The target is the carrier domain of nonribosomal peptide synthetase 5 from Aspergillus fumigatus.

Target sequence: DLETDTQRVLAVIWADMLGRDLNQTPISPSDRFFELGGHSLLQIKVAQAISKRWNIRPLPLKQVIRHHSLQDLSLAIDELV

Starting antibody Fv, heavy chain (H:) then light chain (L:), each numbered sequentially from its first residue: VH: QVQLVQSGAEVKKPGSSVKVSCKASGGSIIDQIISWVRQAPGQGLEWMGWIVAEFDDTNYAQKFQGRVIITADESSNTAYMELNSLKSEDTAVYYCAKISYLPIKSNKRQLGVVLDIWGQGTMVTVSS VL: DIVLTQTPLSLPVSLGDQASISCRSSQSLVNGNGNTELHWYLQKPGQSPKLLIYKVSNRYSGVPDRFSGSGSGTDFTLKISRVEAEDLGVYFCSQVSQSGVFTFGAGTKLELK

Predicted starting complex, target first:
């Protein structure tokens, strides 16, 4: 189960990039972007979506690359807001 | 719509370097991801690397790691590919191309990552 | 790196023929959640490559419906239902790996008999 509001919003962002329906194939906090079918060029799109959603500047590309699971990236986002 | 125009043909000696330019118009280079692809005469396409211009973040094909430098310059709206220690087998047409994210009709969340806008190509000839 | 093997390397045709080009990958291109970054490009003589089909079967803007793509896993096919003169050139399949690495097949030259 998703544990925080940041995790829930990030799961939607990931689902949008992965073509995933969260009602049918939910995302867990421990899931990793690449294991769900992501790739490095989609990580750029994730960083852009995070920047837009939380008004984070500069674009958090390094954070997206460094934090592989949903929960780890969610914690990194919380530290930036 | 972004357009890409490349620098002119070059003739180089073995051991030297070449720097090919790729000027963007109709959009800003800093907003782009620019890939470089080469094609030896009568041969297929070979990916060399790409740059996320905004962050100067690069990814190089293993074959070219250590010899290729891809850069982007916002003030001139131009991306560059520099290939060092040239050999005769580096004779090729060098293309720049823009990476784009295209949604599919059946599921607009699913994106294809493609090279949809290409420069006209730059012939680089390496000969003694 | 993922190797893409195209067959045939040369495909002589008459105008109006049906044409079929194969692309086989060295490993499955189906990731988790079904993402398949398999694309087709056409390079006409003297021109830069142009995107034709992306994500296996999706026609790029302006590409006529006589072009279709299919396949999954390691085996992919591009078909042209009725070859026209403007279709002549070299066809390349392409993929993007999870690490953002592009590779291309060696190309299939579609040419007149």
């Amino acid at each position: 189960d998703l544990e925080t509001d940041t995790q829930r919003v990030l799961a939607v962002i990931w689902a949008d990039m992965l073509g995933r329906d969260l009602n049918q194939t939910p995302i867990s906090p421990s899931d990793r972007f690449f294991e769900l079918g992501g790739h490095s060029l989609l990580q750029i799109k994730v960083a852009q979506a995070i920047s837009k959603r939380w008004n984070i500047r500069p674009l958090p590309l390094k954070q997206v690359i460094r934090h592989h699971s949903l929960q780890d990236l969610s914690l990194a986002i919380d530290e930036l807001v | 719509q972004v357009q890409l125009v490349q620098s002119g043909a070059e003739v180089k000696k073995p051991g030297s370097s070449v720097k090919v330019s790729c000027k963007a118009s109709g959009g800003s280079i800093i907003d782009q991801i620019i890939s470089w692809v080469r094609q030896a005469p009568g041969q297929g396409l070979e990916w060399m690397g790409w740059i996320v211009a905004e962050f100067d973040d690069t990814n190089y094909a293993q074959k070219f790691q250590g010899r290729v430098i891809i850069t982007a310059d916002e003030s001139s709206n131009t991306a560059y590919m520099e290939l060092n220690s040239l050999k005769s087998e580096d004779t090729a047409v060098y293309y720049c191309a823009k990476i784009s994210y295209l949604p599919i009709k059946s599921n607009k969340r699913q994106l294809g990552v493609v090279l949809d806008i290409w420069g006209q190509g730059t012939m680089v000839t390496v000969s003694s | 790196d993922i190797v893409l093997t195209q067959t045939p390397l040369s495909l002589p045709v008459s105008l109006g023929d049906q044409a079929s080009i194969s692309c086989r990958s060295s490993q499955s291109l189906v990731n988790g959640n079904g993402n398949t970054e398999l694309h087709w490009y056409l390079q006409k003589p003297g021109q830069s490559p142009k995107l034709l089909i992306y994500k296996v079967s999706n026609r790029y803007s302006g590409v006529p419906d006589r072009f279709s793509g299919s396949g999954s896993g390691t085996d992919f096919t591009l078909k042209i239902s009725r070859v026209e003169a403007e279709d002549l050139g070299v066809y390349f399949c392409s993929q993007v790996s999870q690490s953002g690495v592009f590779t291309f097949g060696a190309g299939t030259k579609l040419e007149l008999k």

Every structure and every binding outcome described here is a computed prediction from modelled complexes, not a measurement.

## H:Leu111 to Gly

The first edit is in CDR-H3, where H:Leu111 sits at the edge of the interface, only just within reach of target Leu42 and Lys45. Glycine removes its whole side chain.

The variant is predicted to impair binding strongly, so the starting antibody remains the working design. The model no longer places residue 111 against the target with any confidence. Losing a hydrophobic side chain probably hurts here, though such slight contacts don't fully explain so large an effect.

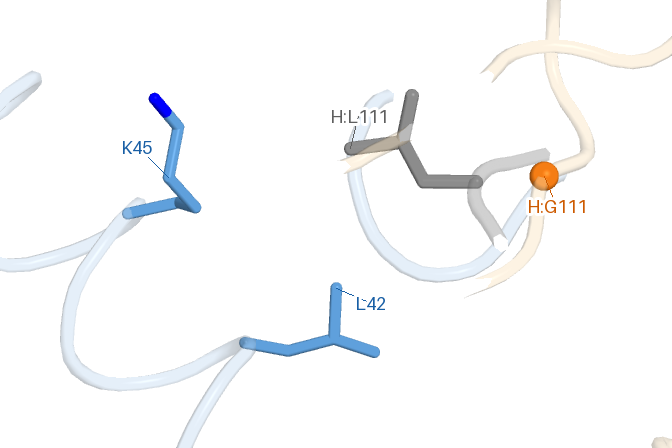
Close-up of H:Leu111 to Gly with target Leu42 and Lys45; the old side chain is gray, the new one orange and the target's residues blue. In every panel, a dashed line is a polar contact in that particular model; a bond that most other predictions lack is treated as absent in the text.

## L:Val96 to Leu

L:Val96 lies in CDR-L3 and makes only marginal contact with target Leu41. The edit to leucine keeps the side chain hydrophobic and makes it larger.

This variant is a better predicted binder and becomes the working design. L:Leu96 now packs against target Leu41, while L:Asn33 gives up its packing on target Arg20. The likely gain is the extra hydrophobic surface offered to a hydrophobic neighbor.

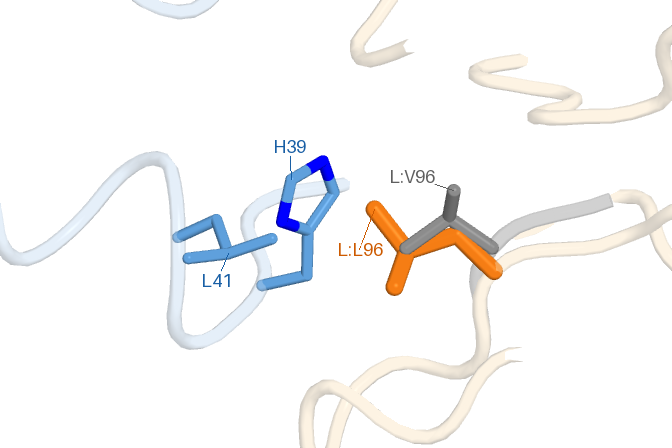
Close-up of L:Val96 to Leu with target His39 and Leu41.

## H:Tyr101 to Trp with L:Gly32 to Leu

Two edits arrive together. H:Tyr101, in CDR-H3, packs on target Leu41, Leu42 and Lys45, and its side chain hydrogen-bonds to the backbone of Leu41. L:Gly32, in CDR-L1, lies loosely near target Glu35, Leu36 and Gly37.

The calculation strongly disfavors the pair, and neither edit is kept. H:Trp101 packs only on Lys45, without the hydrogen bond to Leu41. L:Leu32 has just a glancing contact with Glu35, although L:Asn31 gains packing on Gly37. The lost tyrosine contacts are a plausible cause, but the pair can't be separated here.

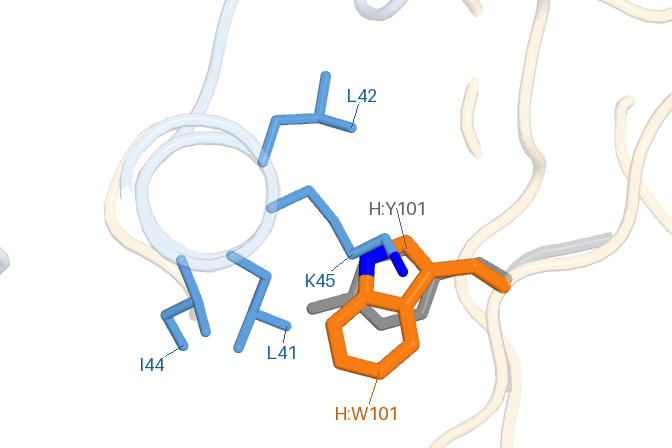
Close-up of H:Tyr101 to Trp with target Leu41, Leu42, Ile44 and Lys45.

## H:Ile104 to Ser

H:Ile104 is also in CDR-H3, but it has no steady contact with the target. Serine swaps its hydrophobic side chain for a small polar one.

The edit is predicted to be neutral, and the working design stays as it was. H:Ser104 has no steady target contact either, and the only recorded change is L:Asn31 packing on target Gly37. A residue that doesn't engage the target probably has little to lose at the interface.

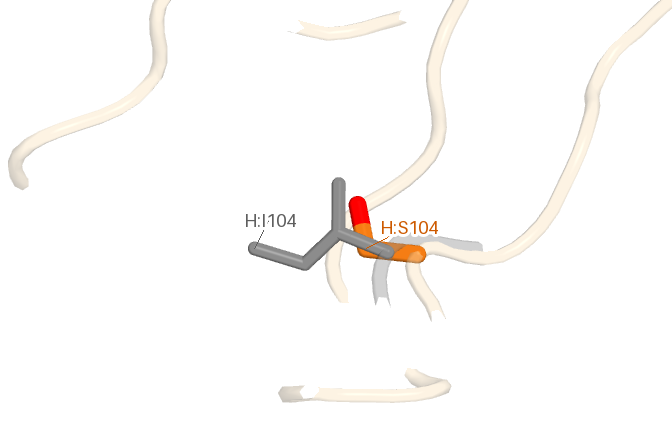
Close-up of H:Ile104 to Ser, with no target residue close enough to be drawn.

## H:Tyr101 to Asn with L:Asn33 to His

H:Tyr101 is edited again, this time to a smaller, non-aromatic side chain. In the working design it still packs on target Leu41, Leu42 and Lys45 and hydrogen-bonds to the Leu41 backbone. Its companion edit is in CDR-L1, where L:Asn33 lies lightly against target Arg20, Leu36 and Gly37.

The variant is predicted to destabilize the complex by a large margin and is dropped. Neither new residue is placed confidently against the target. Asparagine can't replace tyrosine's aromatic surface, which may explain part of the loss; the share due to histidine is unknown.

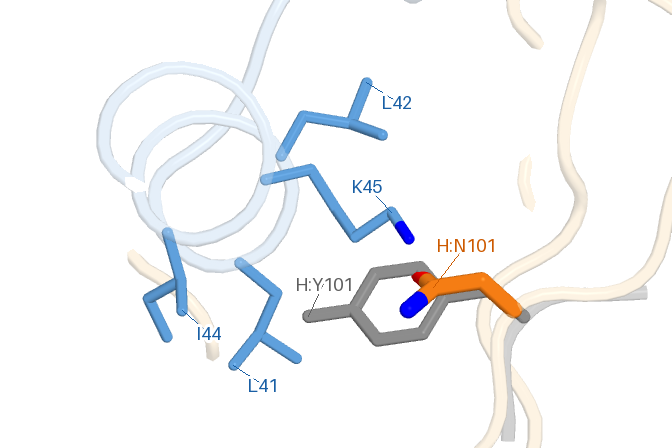
Close-up of H:Tyr101 to Asn with target Leu41, Leu42, Ile44 and Lys45.

## L:Gln98 to Glu

L:Gln98, in CDR-L3, is among the busiest light-chain residues. Its side chain hydrogen-bonds to the backbones of target Phe34 and Gly38 and packs on Phe34 and His39, while its backbone pairs with that of Ser40. Glutamate is similar in size but negatively charged.

The edit is predicted to be deleterious, so glutamine stays. L:Glu98 keeps the backbone pairing and the packing on Phe34, but loses both side-chain hydrogen bonds and the contact with His39. L:Asn33 gains packing on Leu36. A charged group seems a poor substitute for a neutral one at this spot.

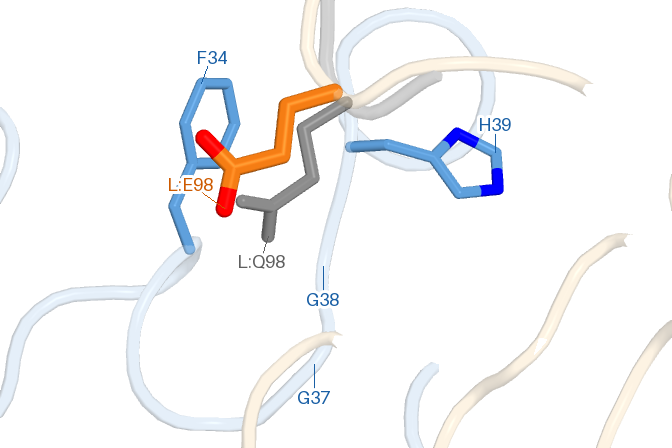
Close-up of L:Gln98 to Glu with target Phe34, Gly37, Gly38 and His39.

## L:Gln98 to Phe

The same glutamine, with the same contacts, is now replaced by a large aromatic side chain.

This is a poorer predicted binder than the working design, which is unchanged. L:Phe98 packs on target His39 and keeps the backbone pairing with Ser40, but the hydrogen bonds to Phe34 and Gly38 are gone, as is the packing on Phe34. Phenylalanine's side chain can't form those hydrogen bonds, a likely reason for the loss.

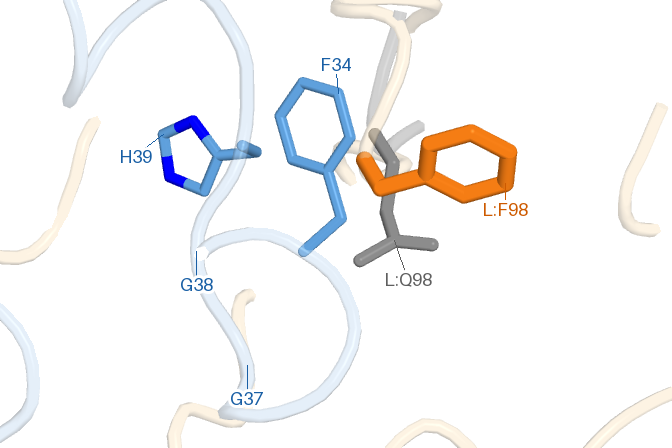
Close-up of L:Gln98 to Phe with target Phe34, Gly37, Gly38 and His39.

## L:Glu37 to Gln

In CDR-L1, L:Glu37 hydrogen-bonds to target His39 and packs on it. Glutamine preserves the approximate size and polarity but removes the negative charge.

The calculation disfavors this variant strongly, and glutamate is retained. L:Gln37 has only a faint contact with His39. Elsewhere, H:Tyr101 loses its packing on Leu42, H:Gln110 on Gly19 and H:Val113 on His39. Because size barely changes, the negative charge is the likeliest feature that His39 misses.

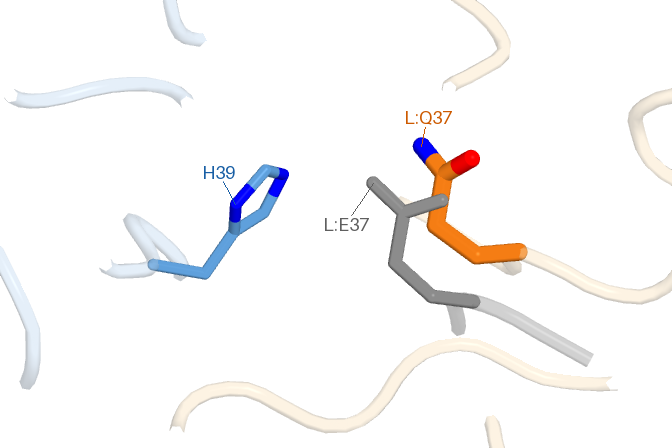
Close-up of L:Glu37 to Gln with target His39.

## H:Tyr101 to Ser

Here H:Tyr101 is edited alone. Its packing on target Leu41, Leu42 and Lys45 and its hydrogen bond to the Leu41 backbone are all in place beforehand; serine keeps a hydroxyl but drops the aromatic ring.

The edit is predicted to impair binding severely, and tyrosine stays. H:Ser101 has only a slight contact with Lys45. With no second edit to share the blame, the result suggests that a small polar residue can't do tyrosine's work here.

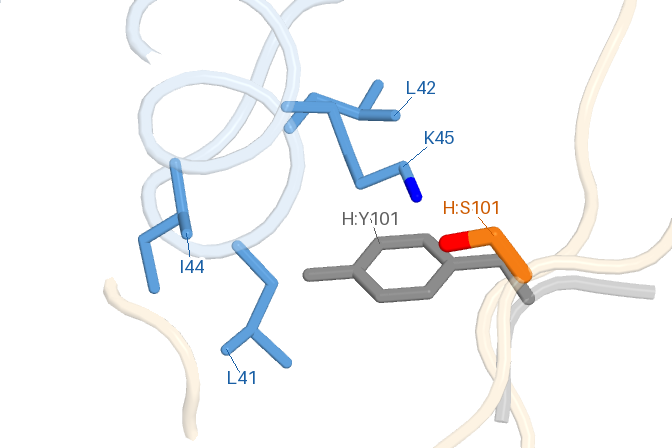
Close-up of H:Tyr101 to Ser with target Leu41, Leu42, Ile44 and Lys45.

## L:Ser97 to Asn with L:Gly100 to Leu

Both edits fall in CDR-L3. L:Ser97 lies lightly against target His39, and L:Gly100 makes a backbone hydrogen bond to Ser40.

Together they are predicted to be highly deleterious, and neither is carried forward. The model places neither new residue confidently against the target. A bulky leucine in place of glycine may disturb this close backbone contact, but the pair doesn't show which edit matters more.

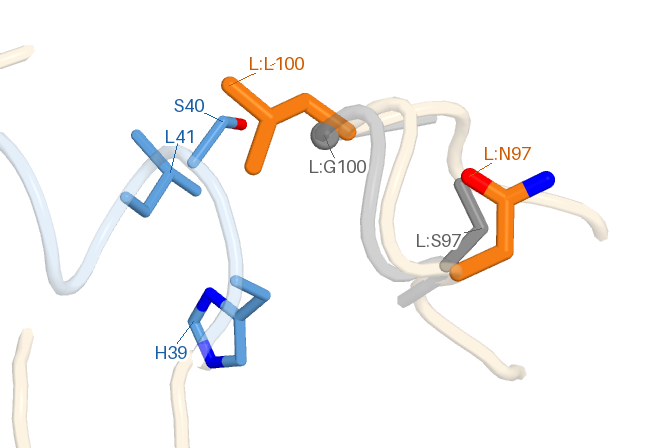
Close-up of L:Gly100 to Leu and L:Ser97 to Asn, laid onto the earlier design's pose, with target His39, Ser40 and Leu41.

## H:Gln32 to Leu with H:Asp57 to Leu

This variant puts leucine at two heavy-chain positions. H:Gln32, in CDR-H1, has no steady target contact, while H:Asp57, in CDR-H2, packs on target Leu61.

The pair is predicted to stabilize the complex, and both edits enter the working design. H:Leu32 still lacks a steady contact, H:Leu57 only grazes Leu61, and L:Asn35 loses its packing on Gly37. The contacts therefore don't explain the improvement, nor do they say which leucine brings it.

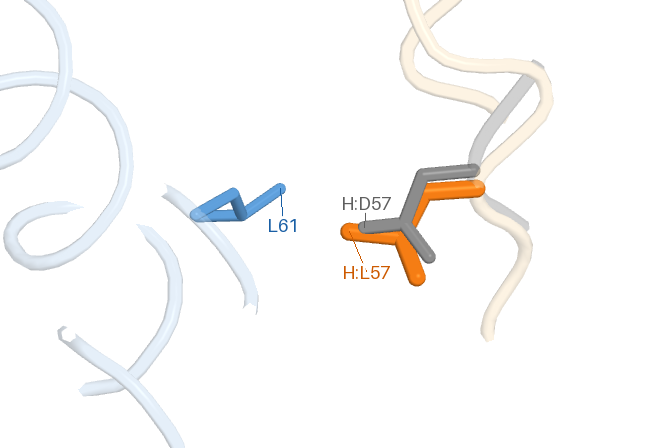
Close-up of H:Asp57 to Leu with target Leu61.

## L:Gly32 to Tyr with L:Asn33 to Tyr

Two neighbors in CDR-L1 both become tyrosine. L:Gly32 has light contacts with target Glu35, Leu36 and Gly37; the side chain of L:Asn33 hydrogen-bonds to the Leu18 backbone.

The double edit is a poorer predicted binder and is set aside. L:Tyr33 packs on Leu36 but no longer makes the hydrogen bond to Leu18, and L:Tyr32 merely brushes Glu35. L:Asn35 gains packing on Gly37. The lost hydrogen bond may count for more than the added aromatic surface, though the two edits can't be told apart.

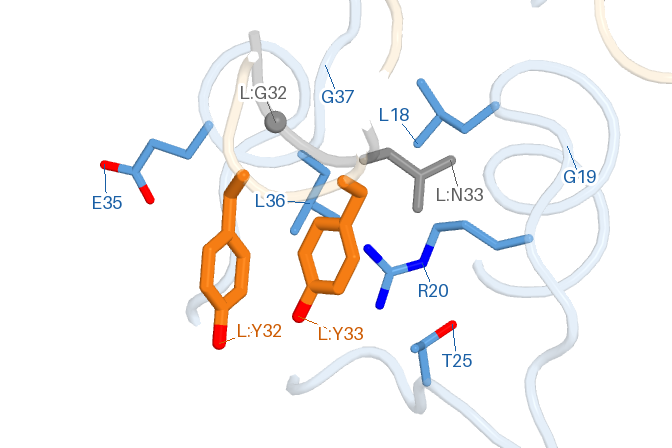
Close-up of L:Asn33 to Tyr and L:Gly32 to Tyr with target Leu18, Gly19, Arg20, Thr25, Glu35, Leu36 and Gly37.

## H:Val52 to Ser

H:Val52, in CDR-H2, packs on target Ile44. Serine is smaller and polar, so the edit gives up hydrophobic surface at this position.

The variant is favored by the calculation and becomes the working design. H:Ser52 barely reaches Ile44, but H:Ile33 now packs on Leu41 and Ile44, and H:Trp50 on Ile44. In exchange, H:Phe55 leaves Leu59 and H:Asn107 loses its hydrogen bond to the Gly19 backbone. The smaller side chain may leave room for its larger hydrophobic neighbors to settle on the target.

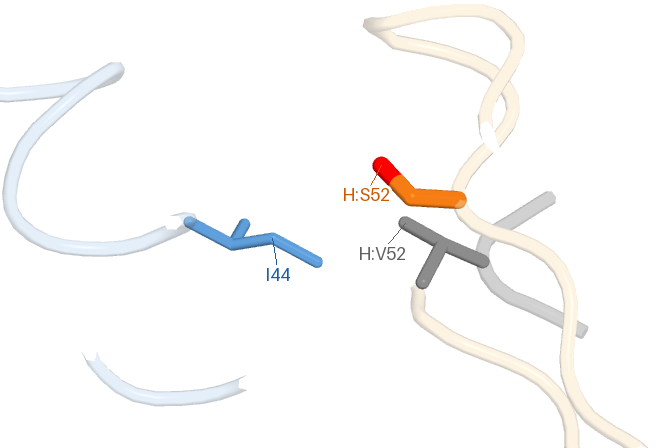
Close-up of H:Val52 to Ser with target Ile44.

## H:Val113 to Ile with L:Ser99 to Asn

H:Val113, in CDR-H3, packs on target His39 and Leu41. L:Ser99, in CDR-L3, makes a backbone hydrogen bond to Ser40. Both side chains become larger.

The pair is predicted to impair binding, and the working design holds. H:Ile113 adds packing on Leu42, and L:Asn99 keeps its backbone hydrogen bond. However, H:Tyr101 loses Leu42, L:Asn35 its hydrogen bond to the Gly37 backbone, and L:Glu37 its hydrogen bond to His39. Added bulk may disturb these neighbors, but neither edit can be singled out.

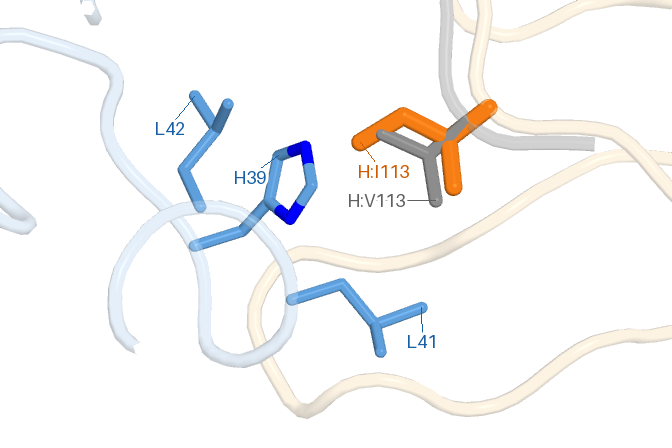
Close-up of H:Val113 to Ile with target His39, Leu41 and Leu42.

## L:Ser99 to Asp

L:Ser99 is now edited alone, starting from the same backbone hydrogen bond to target Ser40. Aspartate brings a larger, negatively charged side chain.

The calculation finds no real difference, and serine stays. L:Asp99 touches Phe34 and Ser40 only lightly, without the backbone hydrogen bond, while H:Asn107 regains its hydrogen bond to the Gly19 backbone. That gain may offset the loss.

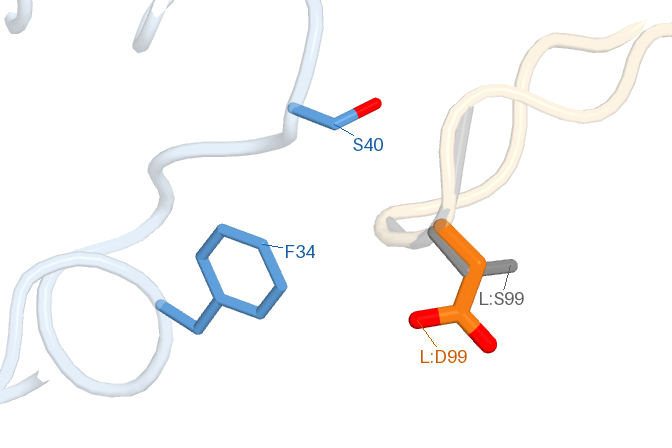
Close-up of L:Ser99 to Asp with target Phe34 and Ser40.

## H:Tyr101 to Phe with L:Leu96 to His

In the last variant, H:Tyr101 keeps its aromatic ring but loses its hydroxyl. Until now it packs on target Leu41, Leu42 and Lys45 and hydrogen-bonds to the Leu41 backbone. L:Leu96, which packs on His39 and Leu41, becomes histidine.

The pair is predicted to destabilize the complex greatly, and neither edit is kept. H:Phe101 still packs on Leu41 and Lys45, but not on Leu42, and its hydrogen bond is gone. L:His96 hydrogen-bonds to His39 and packs on it, yet loses Leu41. H:Ile33 also loses Leu41, H:Val113 loses His39, and L:Asn35 loses its hydrogen bond to Gly37. Phenylalanine can't make tyrosine's hydrogen bond, a probable contributor, but the histidine may matter too.

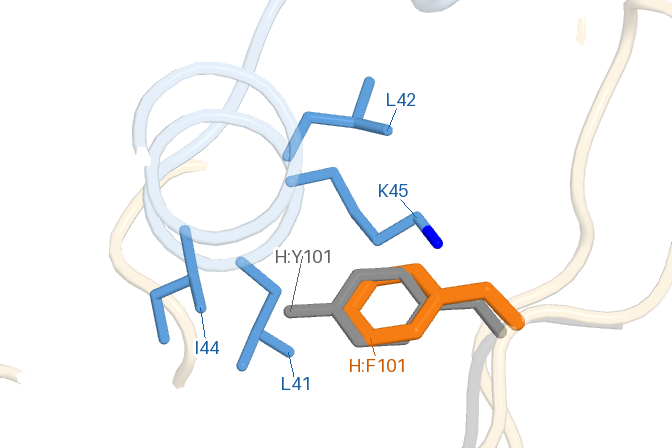
Close-up of H:Tyr101 to Phe with target Leu41, Leu42, Ile44 and Lys45.

## The final design

The best design overall is the H:Val52 to Ser variant, which also carries L:Val96 to Leu, H:Gln32 to Leu and H:Asp57 to Leu. It is a far better predicted binder than the starting antibody.

Final design, heavy chain then light chain: VH: QVQLVQSGAEVKKPGSSVKVSCKASGGSIIDLIISWVRQAPGQGLEWMGWISAEFDLTNYAQKFQGRVIITADESSNTAYMELNSLKSEDTAVYYCAKISYLPIKSNKRQLGVVLDIWGQGTMVTVSS VL: DIVLTQTPLSLPVSLGDQASISCRSSQSLVNGNGNTELHWYLQKPGQSPKLLIYKVSNRYSGVPDRFSGSGSGTDFTLKISRVEAEDLGVYFCSQLSQSGVFTFGAGTKLELK

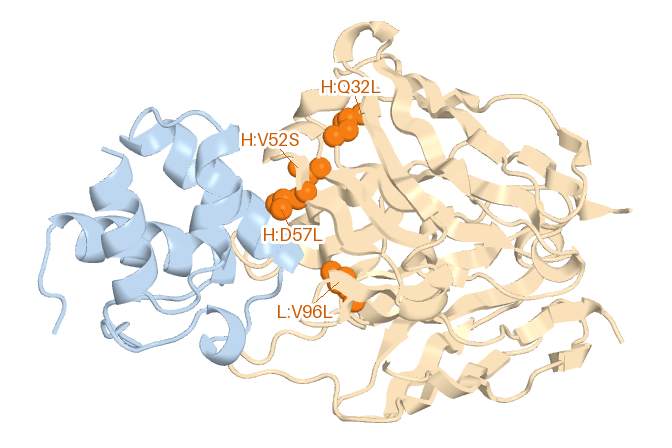
The whole final complex, with the target pale blue, the binder pale orange and the side chains that differ from the start shown as orange spheres.

## What this target wants from a binder

The predictions favor a hydrophobic heavy-chain surface over target Leu41 and Ile44, built from H:Ile33, H:Trp50 and H:Ile99, with a small residue at H:52 beside them. At H:101 they favor tyrosine, which combines an aromatic ring with a hydrogen bond to the Leu41 backbone. Serine alone fares far worse there, and tryptophan, asparagine and phenylalanine do so in paired edits. H:Leu111 is best left hydrophobic rather than cut back to glycine.

Around target Phe34 to Ser40, the light chain needs more specific polar chemistry. L:Glu37 should keep its negative charge facing His39, and L:Gln98 should stay neutral and able to hydrogen-bond, since both glutamate and phenylalanine do worse. Leucine suits L:96, beside Leu41; histidine looks unpromising, but was tried only alongside a change at H:101.

Some lessons are looser. Leucines at H:32 and H:57 help as a pair for no visible reason. Changes at L:32, L:33, L:97 and L:100 fare poorly, but only in combinations, so caution there is sensible rather than proven. L:99 tolerates aspartate, and H:104, away from the target, accepts serine.